Designing a minibinder against a fungal pectate lyase domain

The starting design is a 66-residue minibinder that lays its first strand alongside a strand of the target, a pectate lyase domain-containing protein.

Target: MICNGRQHADDYRERLRWDSICLLENGGDGLLDLRKDTTFFTVSNNIFRNHDKAFGIGWTENVVARGTIHHNWFDRTNQRNSSADNLAQCHLYNNYVLEVTSYGHYARGSTNARVENVYFESCRNPLTKDSGAILNASGNIYQAYTGTVAANSGTAFQPRDYYSYTLTATADVPSYVKANAGPRASVCPS

Starting binder: MEIIIDMSKGLIRFKSKNKSKDELLKFALKIVKQLKKNEKSGYDIFIKYEKKDGYNILSLHLIKEQ

Here is the predicted structure of the unmutated complex.
């Protein structure tokens, strides 16, 4: 099939073969770390699995990054589901956070976080924050949790002032995420 | 710099007005290295670079090895 007949003149393809890719599990320090240079990010429909530290963001004193984290499966990732340090806008929605032994989402430093319709199941400390962080959580389910669910503090940014998005009903998140998150490859018809 | 990571689409994308193709590739290879440590099955990685609307865009498409 001829999918490439409409390529731009400065498009090109490069193919690398790797024996190990597609699940974010069993990594080094953290499965995914986004540092300093990040201005905007969207991390969605991924599986973070069976590791101590899943997804860390920031490591900066600058409160400038903006990110959206949604419809991910954090499956037996002990901490950093996610850990967001000094994000100007941090939007988590419709993640499935399963069997966490240290903490779920952590809004660190001066992070401005809105956390909506997340399903936490069998998590220790599903939702935590530093004292200086803004956190507005709504529509979450905390099934069989232990430890801390942080109280709302301050007034978080309103994501719909910036972009459109569709919430999955929280009760449906485990089945939705199990069906839709994780590695799947698009085949480029050549 | 804007980053999209959506593995259900096999997609990792970097978009920037200021970073060159080589700089974007350097970031992409760091992400691929992290993913490589964590994956048990084989994928081909298809890399596409384009300039559009003043942005340099590097996309990695992960394709399941058949």
């Amino acid at each position: 099939m001829i999918c490439n007949g409409r390529q731009h003149a400065d498009d090109y393809r490069e193919r690398l073969r790797w024996d190990s890719i597609c699940l974010l599990e069993n990594g080094g320090d953290g499965l995914l770390d986004l540092r300093k240079d990040t201005t905007f990010f969207t991390v969605s429909n991924n599986i973070f699995r069976n590791h101590d530290k899943a997804f860390g963001i920031g490591w900066t004193e600058n409160v400038v990054a903006r990110g959206t984290i949604h419809h991910n499966w954090f499956d037996r990732t002990n901490q950093r589901n996610s850990s967001a340090d000094n994000l100007a806008q941090c939007h988590l929605y419709n993640n499935y956070v399963l069997e966490v032994t240290s903490y779920g989402h952590y809004a660190r430093g001066s992070t401005n976080a809105r956390v909506e319709n997340v399903y936490f199941e069998s998590c220790r400390n599903p939702l935590t924050k530093d004292s200086g962080a803004i956190l507005n959580a709504s529509g979450n389910i905390y099934q069989a949790y232990t430890g801390t669910v942080a109280a709302n503090s301050g007034t978080a940014f309103q994501p719909r002032d910036y972009y459109s998005y569709t919430l999955t009903a929280t009760a449906d998140v485990p089945s939705y995420v199990k069906a839709n998150a994780g590695p799947r490859a698009s085949v480029c018809p050549s | 710099m804007e980053i999209i990571i959506d593995m259900s689409k096999g997609l990792i994308r970097f978009k920037s007005k200021n970073k060159s193709k080589d700089e974007l590739l350097k970031f992409a290879l760091k992400i691929v290295k992290q993913l490589k440590k964590n994956e048990k099955s084989g994928y081909d990685i298809f890399i596409k670079y384009e300039k559009k609307d003043g942005y340099n865009i590097l996309s990695l498409h992960l394709i399941k090895e058949q």

Binder Met1, Ile3 and Ile5 form backbone hydrogen bonds along the target stretch from Thr39 to Ser44. Binder Met7 rests against target Asn46 and Pro183, and the binder's third strand meets target Arg13, Arg15 and Leu16. All structures and binding changes here come from computation, and none has been measured. Each round mutates the incumbent, the best design so far.

What does E39W do in a binder loop? Predicted affinity is about the same. Glu39 has no lasting contact, while tryptophan reaches target Ile21. The binder also shifts, and the new hydrophobic contact brings no net benefit, so the incumbent stays.

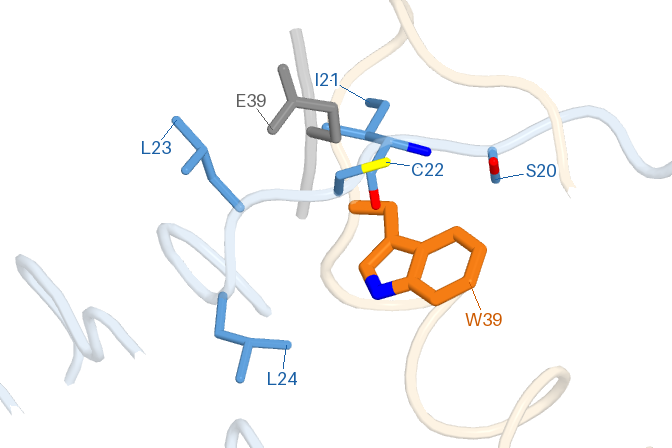
E39W near target Ile21 and Leu23, with the old side chain gray, the new one orange and target residues blue. In every panel, a dashed line is a polar contact in that particular model; the discussion ignores those that don't recur across predictions.

Does K48P, in the third strand, matter? It is expected to leave affinity essentially unchanged and is not kept. Lysine and proline both only graze target Asp11. The binder moves and picks up contacts elsewhere, including His61 with target Pro189, without improving overall.

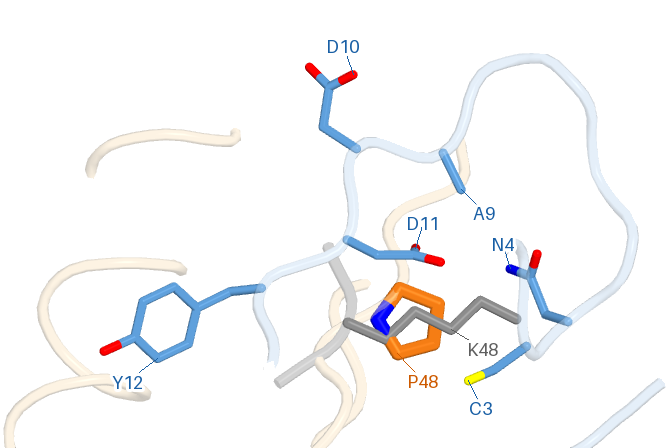
K48P beside target Asp10, Asp11 and Tyr12.

What about I47G in the same strand? Again there is no appreciable predicted change, and the incumbent remains. Ile47 lies against target Leu16, whereas glycine only brushes Leu16 and Tyr12. As the binder resettles, its Gln34 gains a hydrogen bond to the backbone of target Gly30, which may offset the lost packing.

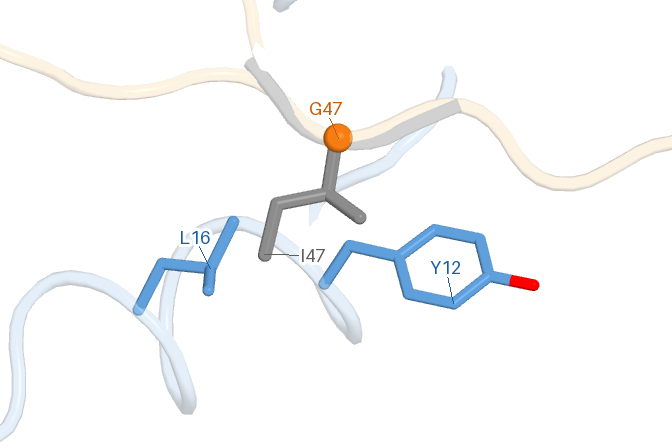
I47G near target Tyr12 and Leu16, with the old binder laid onto the new pose.

How does E39Y/Y49F fare? The pair is expected to enhance affinity and becomes the incumbent. Unlike glutamate, binder Tyr39 fits against target Asn46 and Pro183 and hydrogen-bonds to Asn46, Trp18 and the Ile47 backbone. Binder Tyr49 only skims target Asp11, but Phe49 contacts Ala9 and Tyr12 and pairs backbones with Tyr12. The binder shifts too, and neither mutation can claim the credit alone.

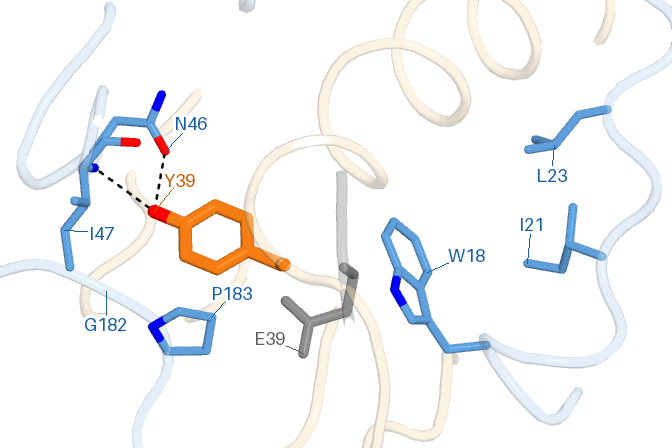
E39Y among target Trp18, Asn46, Ile47 and Pro183.

What follows from K30L/Q34V in the binder's helix? The result is a predicted loss. Lys30 touches target Glu25, and Gln34 nestles against target Leu31, Leu32 and Asp33 while hydrogen-bonding to Gly30 and Asp33. Neither replacement holds a contact, and the binder moves. This patch seems to favor long polar side chains, though the two effects cannot be separated.

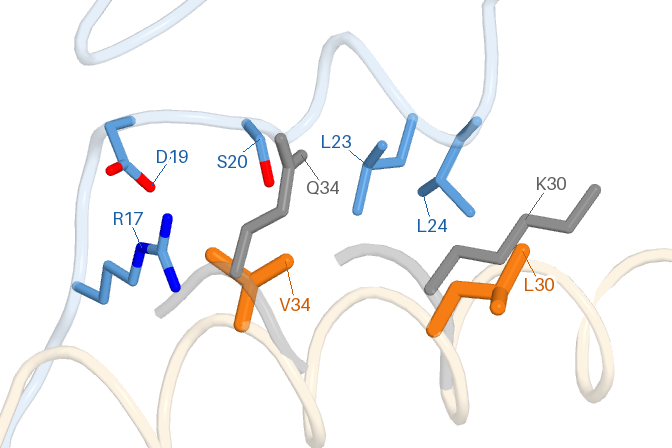
K30L/Q34V with target Arg17, Asp19 and Leu23, the old binder laid onto the new pose.

And the conservative Q34N on its own? It is predicted to bind far worse. Asparagine keeps the amide but is one carbon shorter, and none of glutamine's contacts persists. Binder Lys36 and Lys37 also lose their hydrogen bonds to the target backbone. Reach appears to matter as much as polarity here.

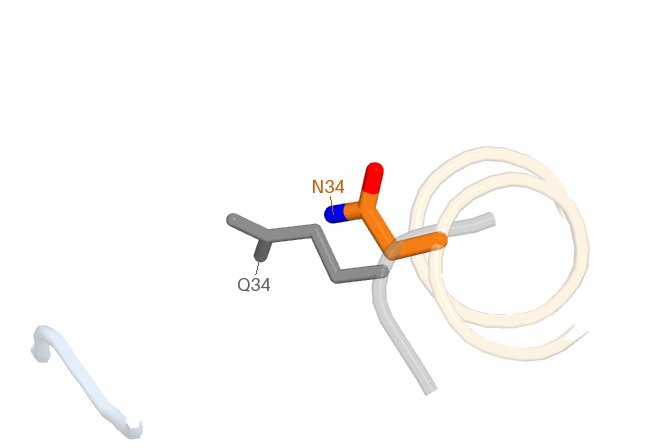
Q34N with the old binder laid onto the new pose and no target residue near enough to draw.

What happens with S41V in the loop after the helix? It is expected to reduce affinity. Ser41 lies at the fringe of target Trp18 and Asp19. Val41 gains a backbone hydrogen bond to Trp18, while binder Phe46 loses target Pro189. These changes do not clearly explain the result.

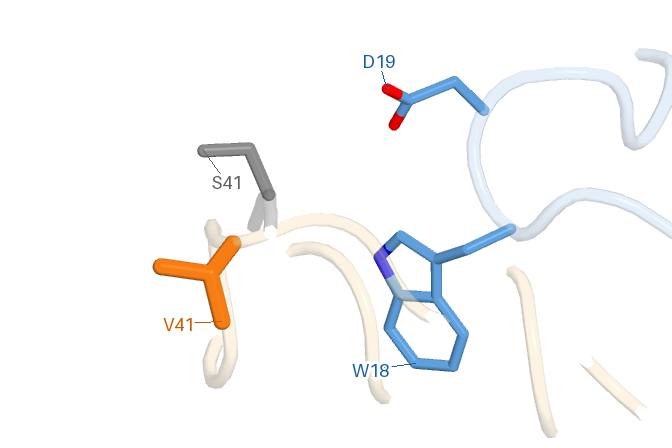
S41V beside target Trp18 and Asp19.

Where does D6S/H61F lead? This variant is predicted to bind worse. Binder Asp6 hydrogen-bonds to target Asn45, whereas serine turns to Ser44. Binder position 61 touches target Pro189 with either ring. Binder Ile5 and Ile45 lose their packing against target Val43 and Leu16, which may account for the cost.

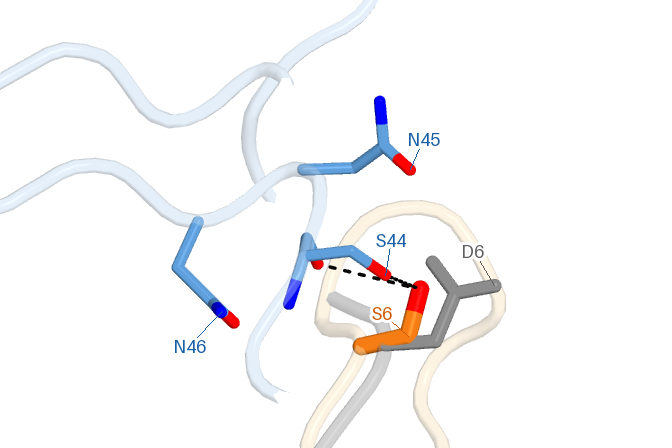
D6S next to target Ser44, Asn45 and Asn46.

How does the target receive M7F/E50S? The pair brings a large predicted loss. Binder Met7 pairs backbones with target Ser44 and lies across Asn46, Gly182 and Pro183. Phenylalanine keeps Gly182 and Pro183 but gives up the Ser44 bond and meets Asn46 only through a backbone hydrogen bond. Binder position 50 loses just a glancing touch with target Asp11, so the rigid ring is the likelier cause, though it is not tested alone.

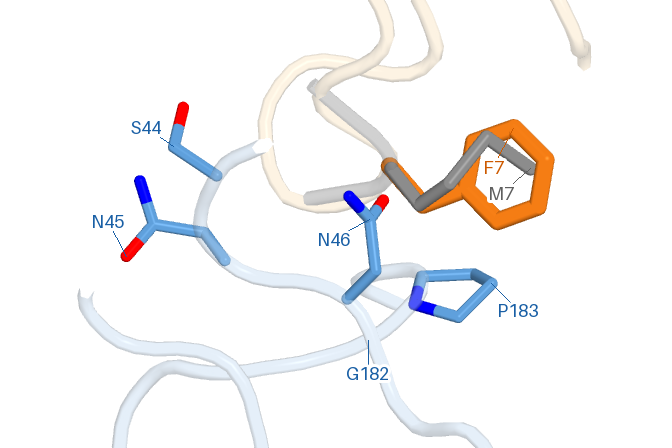
M7F among target Ser44, Asn46, Gly182 and Pro183.

What does K30R/V32L do to the helix? It is expected to enhance affinity greatly and takes over as the incumbent. Binder position 30 trades target Glu25 for Gly27 and a hydrogen bond to the Asp33 backbone, despite the nearby positive charge of target Arg35. Binder Leu32, like valine, leans on target Trp18. Binder Lys33 and Gln34 now reach Gly27 too, suggesting that the pair seats the helix more closely.

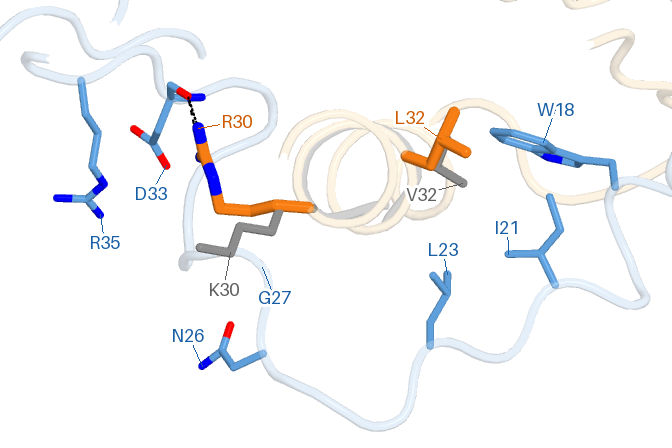
K30R/V32L with target Trp18, Gly27, Asp33 and Arg35.

What is the effect of Y43I/K64Q, in the third and fourth strands? Predicted affinity falls. Binder Tyr43 spans target Trp18 and Pro183, but isoleucine holds only Trp18. Binder Gln64 keeps lysine's backbone bond to target Arg184 and adds packing there and at Pro183. Binder Leu62 also loses Pro183, so poorer coverage of that proline is one possible reason.

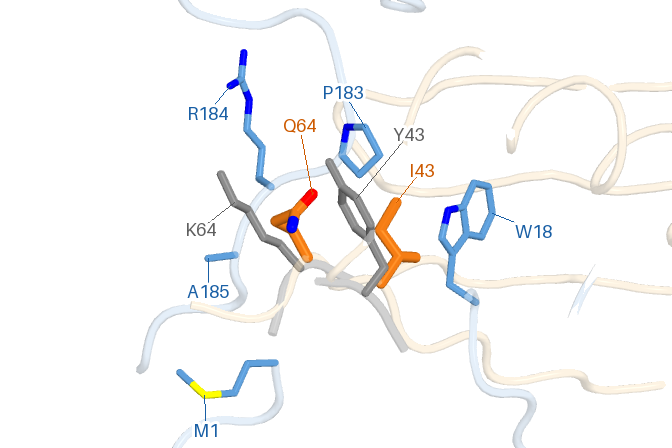
Y43I/K64Q near target Trp18, Pro183 and Arg184.

How about L25A/L62F? This design is predicted to bind much worse. Binder Leu25 has only a faint contact with target Tyr12, and alanine has none. Binder Leu62 bridges target Trp18 and Pro183, while phenylalanine retains just Trp18, and binder Ile5 and Met7 lose hydrogen bonds to target Ser44. A smaller helix residue and a bulkier strand residue may together distort the binder's fit.

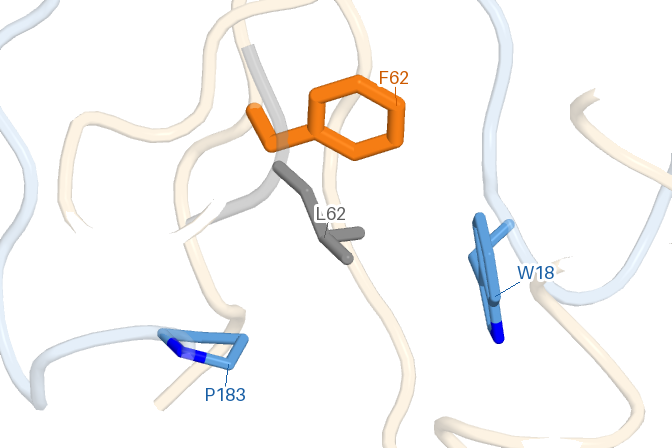
L62F beside target Trp18 and Pro183.

What comes of L32A/F49Y? Affinity is expected to drop sharply. Binder Ala32 still touches target Trp18, though it has less surface to offer. Restoring tyrosine at binder position 49 forfeits both the packing and the backbone pairing with target Tyr12, leaving a faint touch with Asp10. A new salt bridge from binder Lys48 to target Asp11 does not compensate.

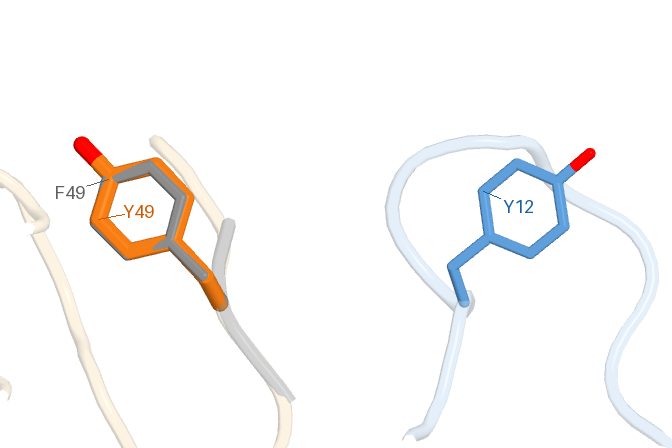
F49Y beside target Tyr12.

What if two charges are reversed with D6R/E65R? The predicted loss is large, and the variant has no reliable modelled placement. In the incumbent, binder Asp6 hydrogen-bonds to target Asn45, and binder Glu65 forms a salt bridge with target Arg17. An arginine facing Arg17 could turn attraction into repulsion, but the new contacts are unknown.

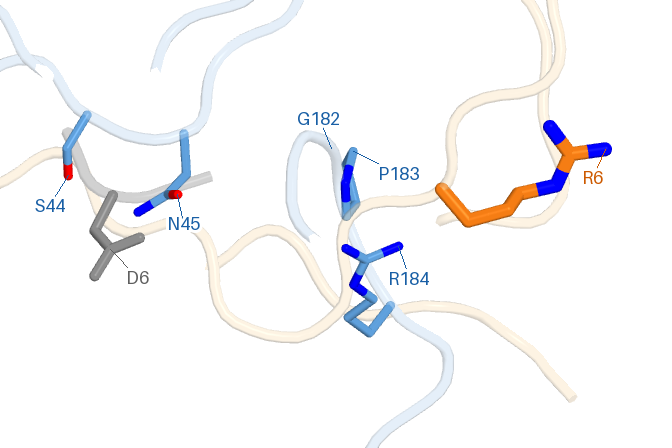
D6R laid onto the earlier design's pose, near target Ser44, Asn45 and Arg184.

What does N38S change at the end of the helix? It gives a predicted gain and becomes the incumbent. Serine keeps asparagine's hydrogen bonds to the backbone of target Ile47 and Arg49. Binder Tyr39 now packs against Ile47, and binder Lys19 forms a salt bridge with target Asp37, although binder Leu32 and Leu35 leave target Trp18. The smaller side chain may let the helix settle more comfortably.

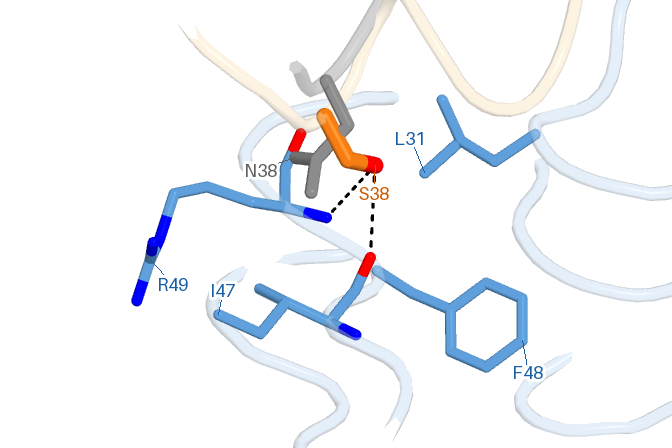
N38S near target Leu31, Ile47 and Arg49.

How does L32A/S38N compare? It is expected to reduce affinity substantially. Binder position 32 moves from target Ile21 to Trp18. Binder Asn38 keeps the same hydrogen bonds and adds target Leu31, but binder Tyr39 loses target Ile47 and Gly182. Part of the cost probably comes from undoing the serine, and alanine may add to it, since both variants carrying it fare poorly.

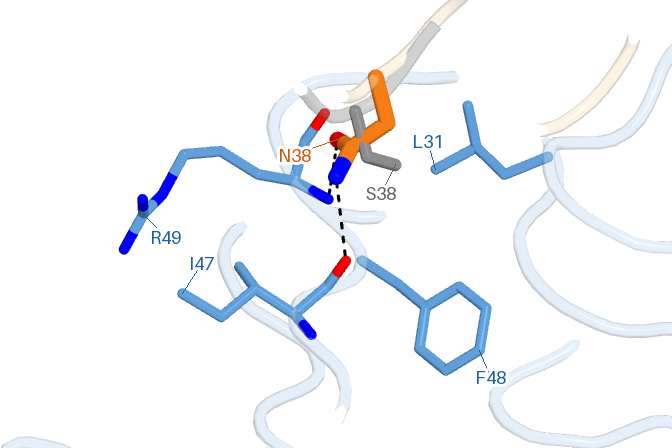
S38N near target Leu31, Ile47 and Arg49.

What happens when M7G removes a side chain altogether? The design is predicted to bind far worse. Glycine makes backbone hydrogen bonds with target Ser44, Asn45 and Asn46, but methionine's packing against Asn46, Gly182 and Pro183 is gone. Binder Tyr39 also loses its bond to Asn46. Extra backbone bonds apparently cannot replace a side chain that fills this space.

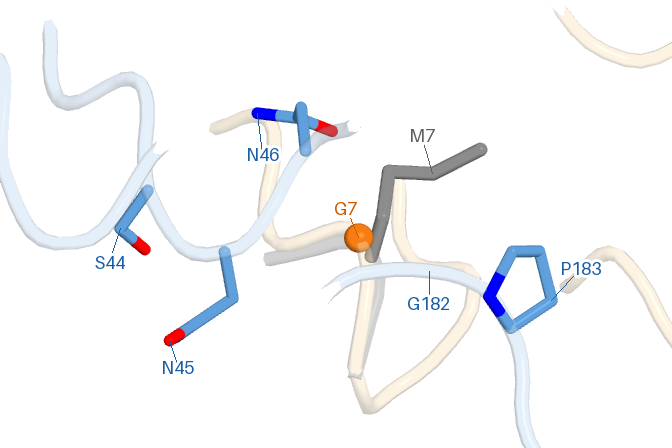
M7G among target Asn45, Asn46, Gly182 and Pro183.

The best design overall carries K30R/V32L/N38S/E39Y/Y49F. It is predicted to bind far better than the start, and its interface is modelled with confidence.

Final binder: MEIIIDMSKGLIRFKSKNKSKDELLKFALRILKQLKKSYKSGYDIFIKFEKKDGYNILSLHLIKEQ

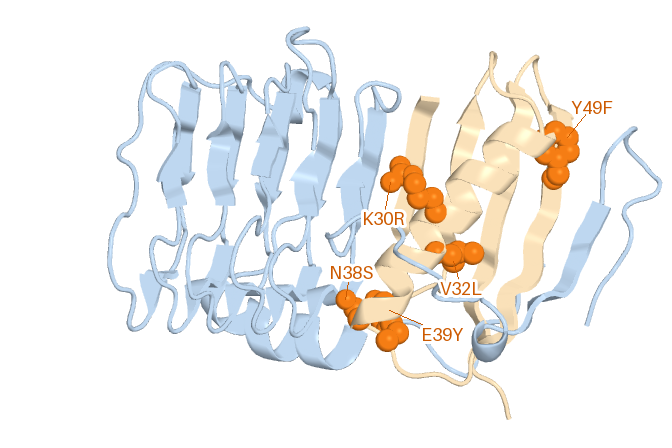
The final complex, with the target pale blue, the binder pale orange and side chains that differ from the start as orange spheres.

The predictions favor a binder whose first strand pairs with the target from Thr39 to Ser44, followed by a flexible, hydrophobic methionine at position 7 against target Asn46, Gly182 and Pro183. In the helix they favor a full-length glutamine at 34 to reach target Gly30 and Asp33, and a small hydrogen-bonding serine at 38 for the backbone of target Ile47 and Arg49.

The evidence for other binder positions comes from paired mutations. It supports Arg30 by target Gly27, hydrophobic Leu32 near target Trp18 and Ile21, Tyr39 with its ring and hydroxyl at target Asn46, and Phe49 against target Tyr12. It also supports keeping Tyr43 and Leu62 across target Trp18 and Pro183, and the acidic Asp6 and Glu65. The side chains at binder positions 47 and 48 seem less important, at least in the starting design. The predictions argue against shortening binder residues 32 or 34, placing glycine or a rigid ring at 7, and putting arginines at 6 and 65 together.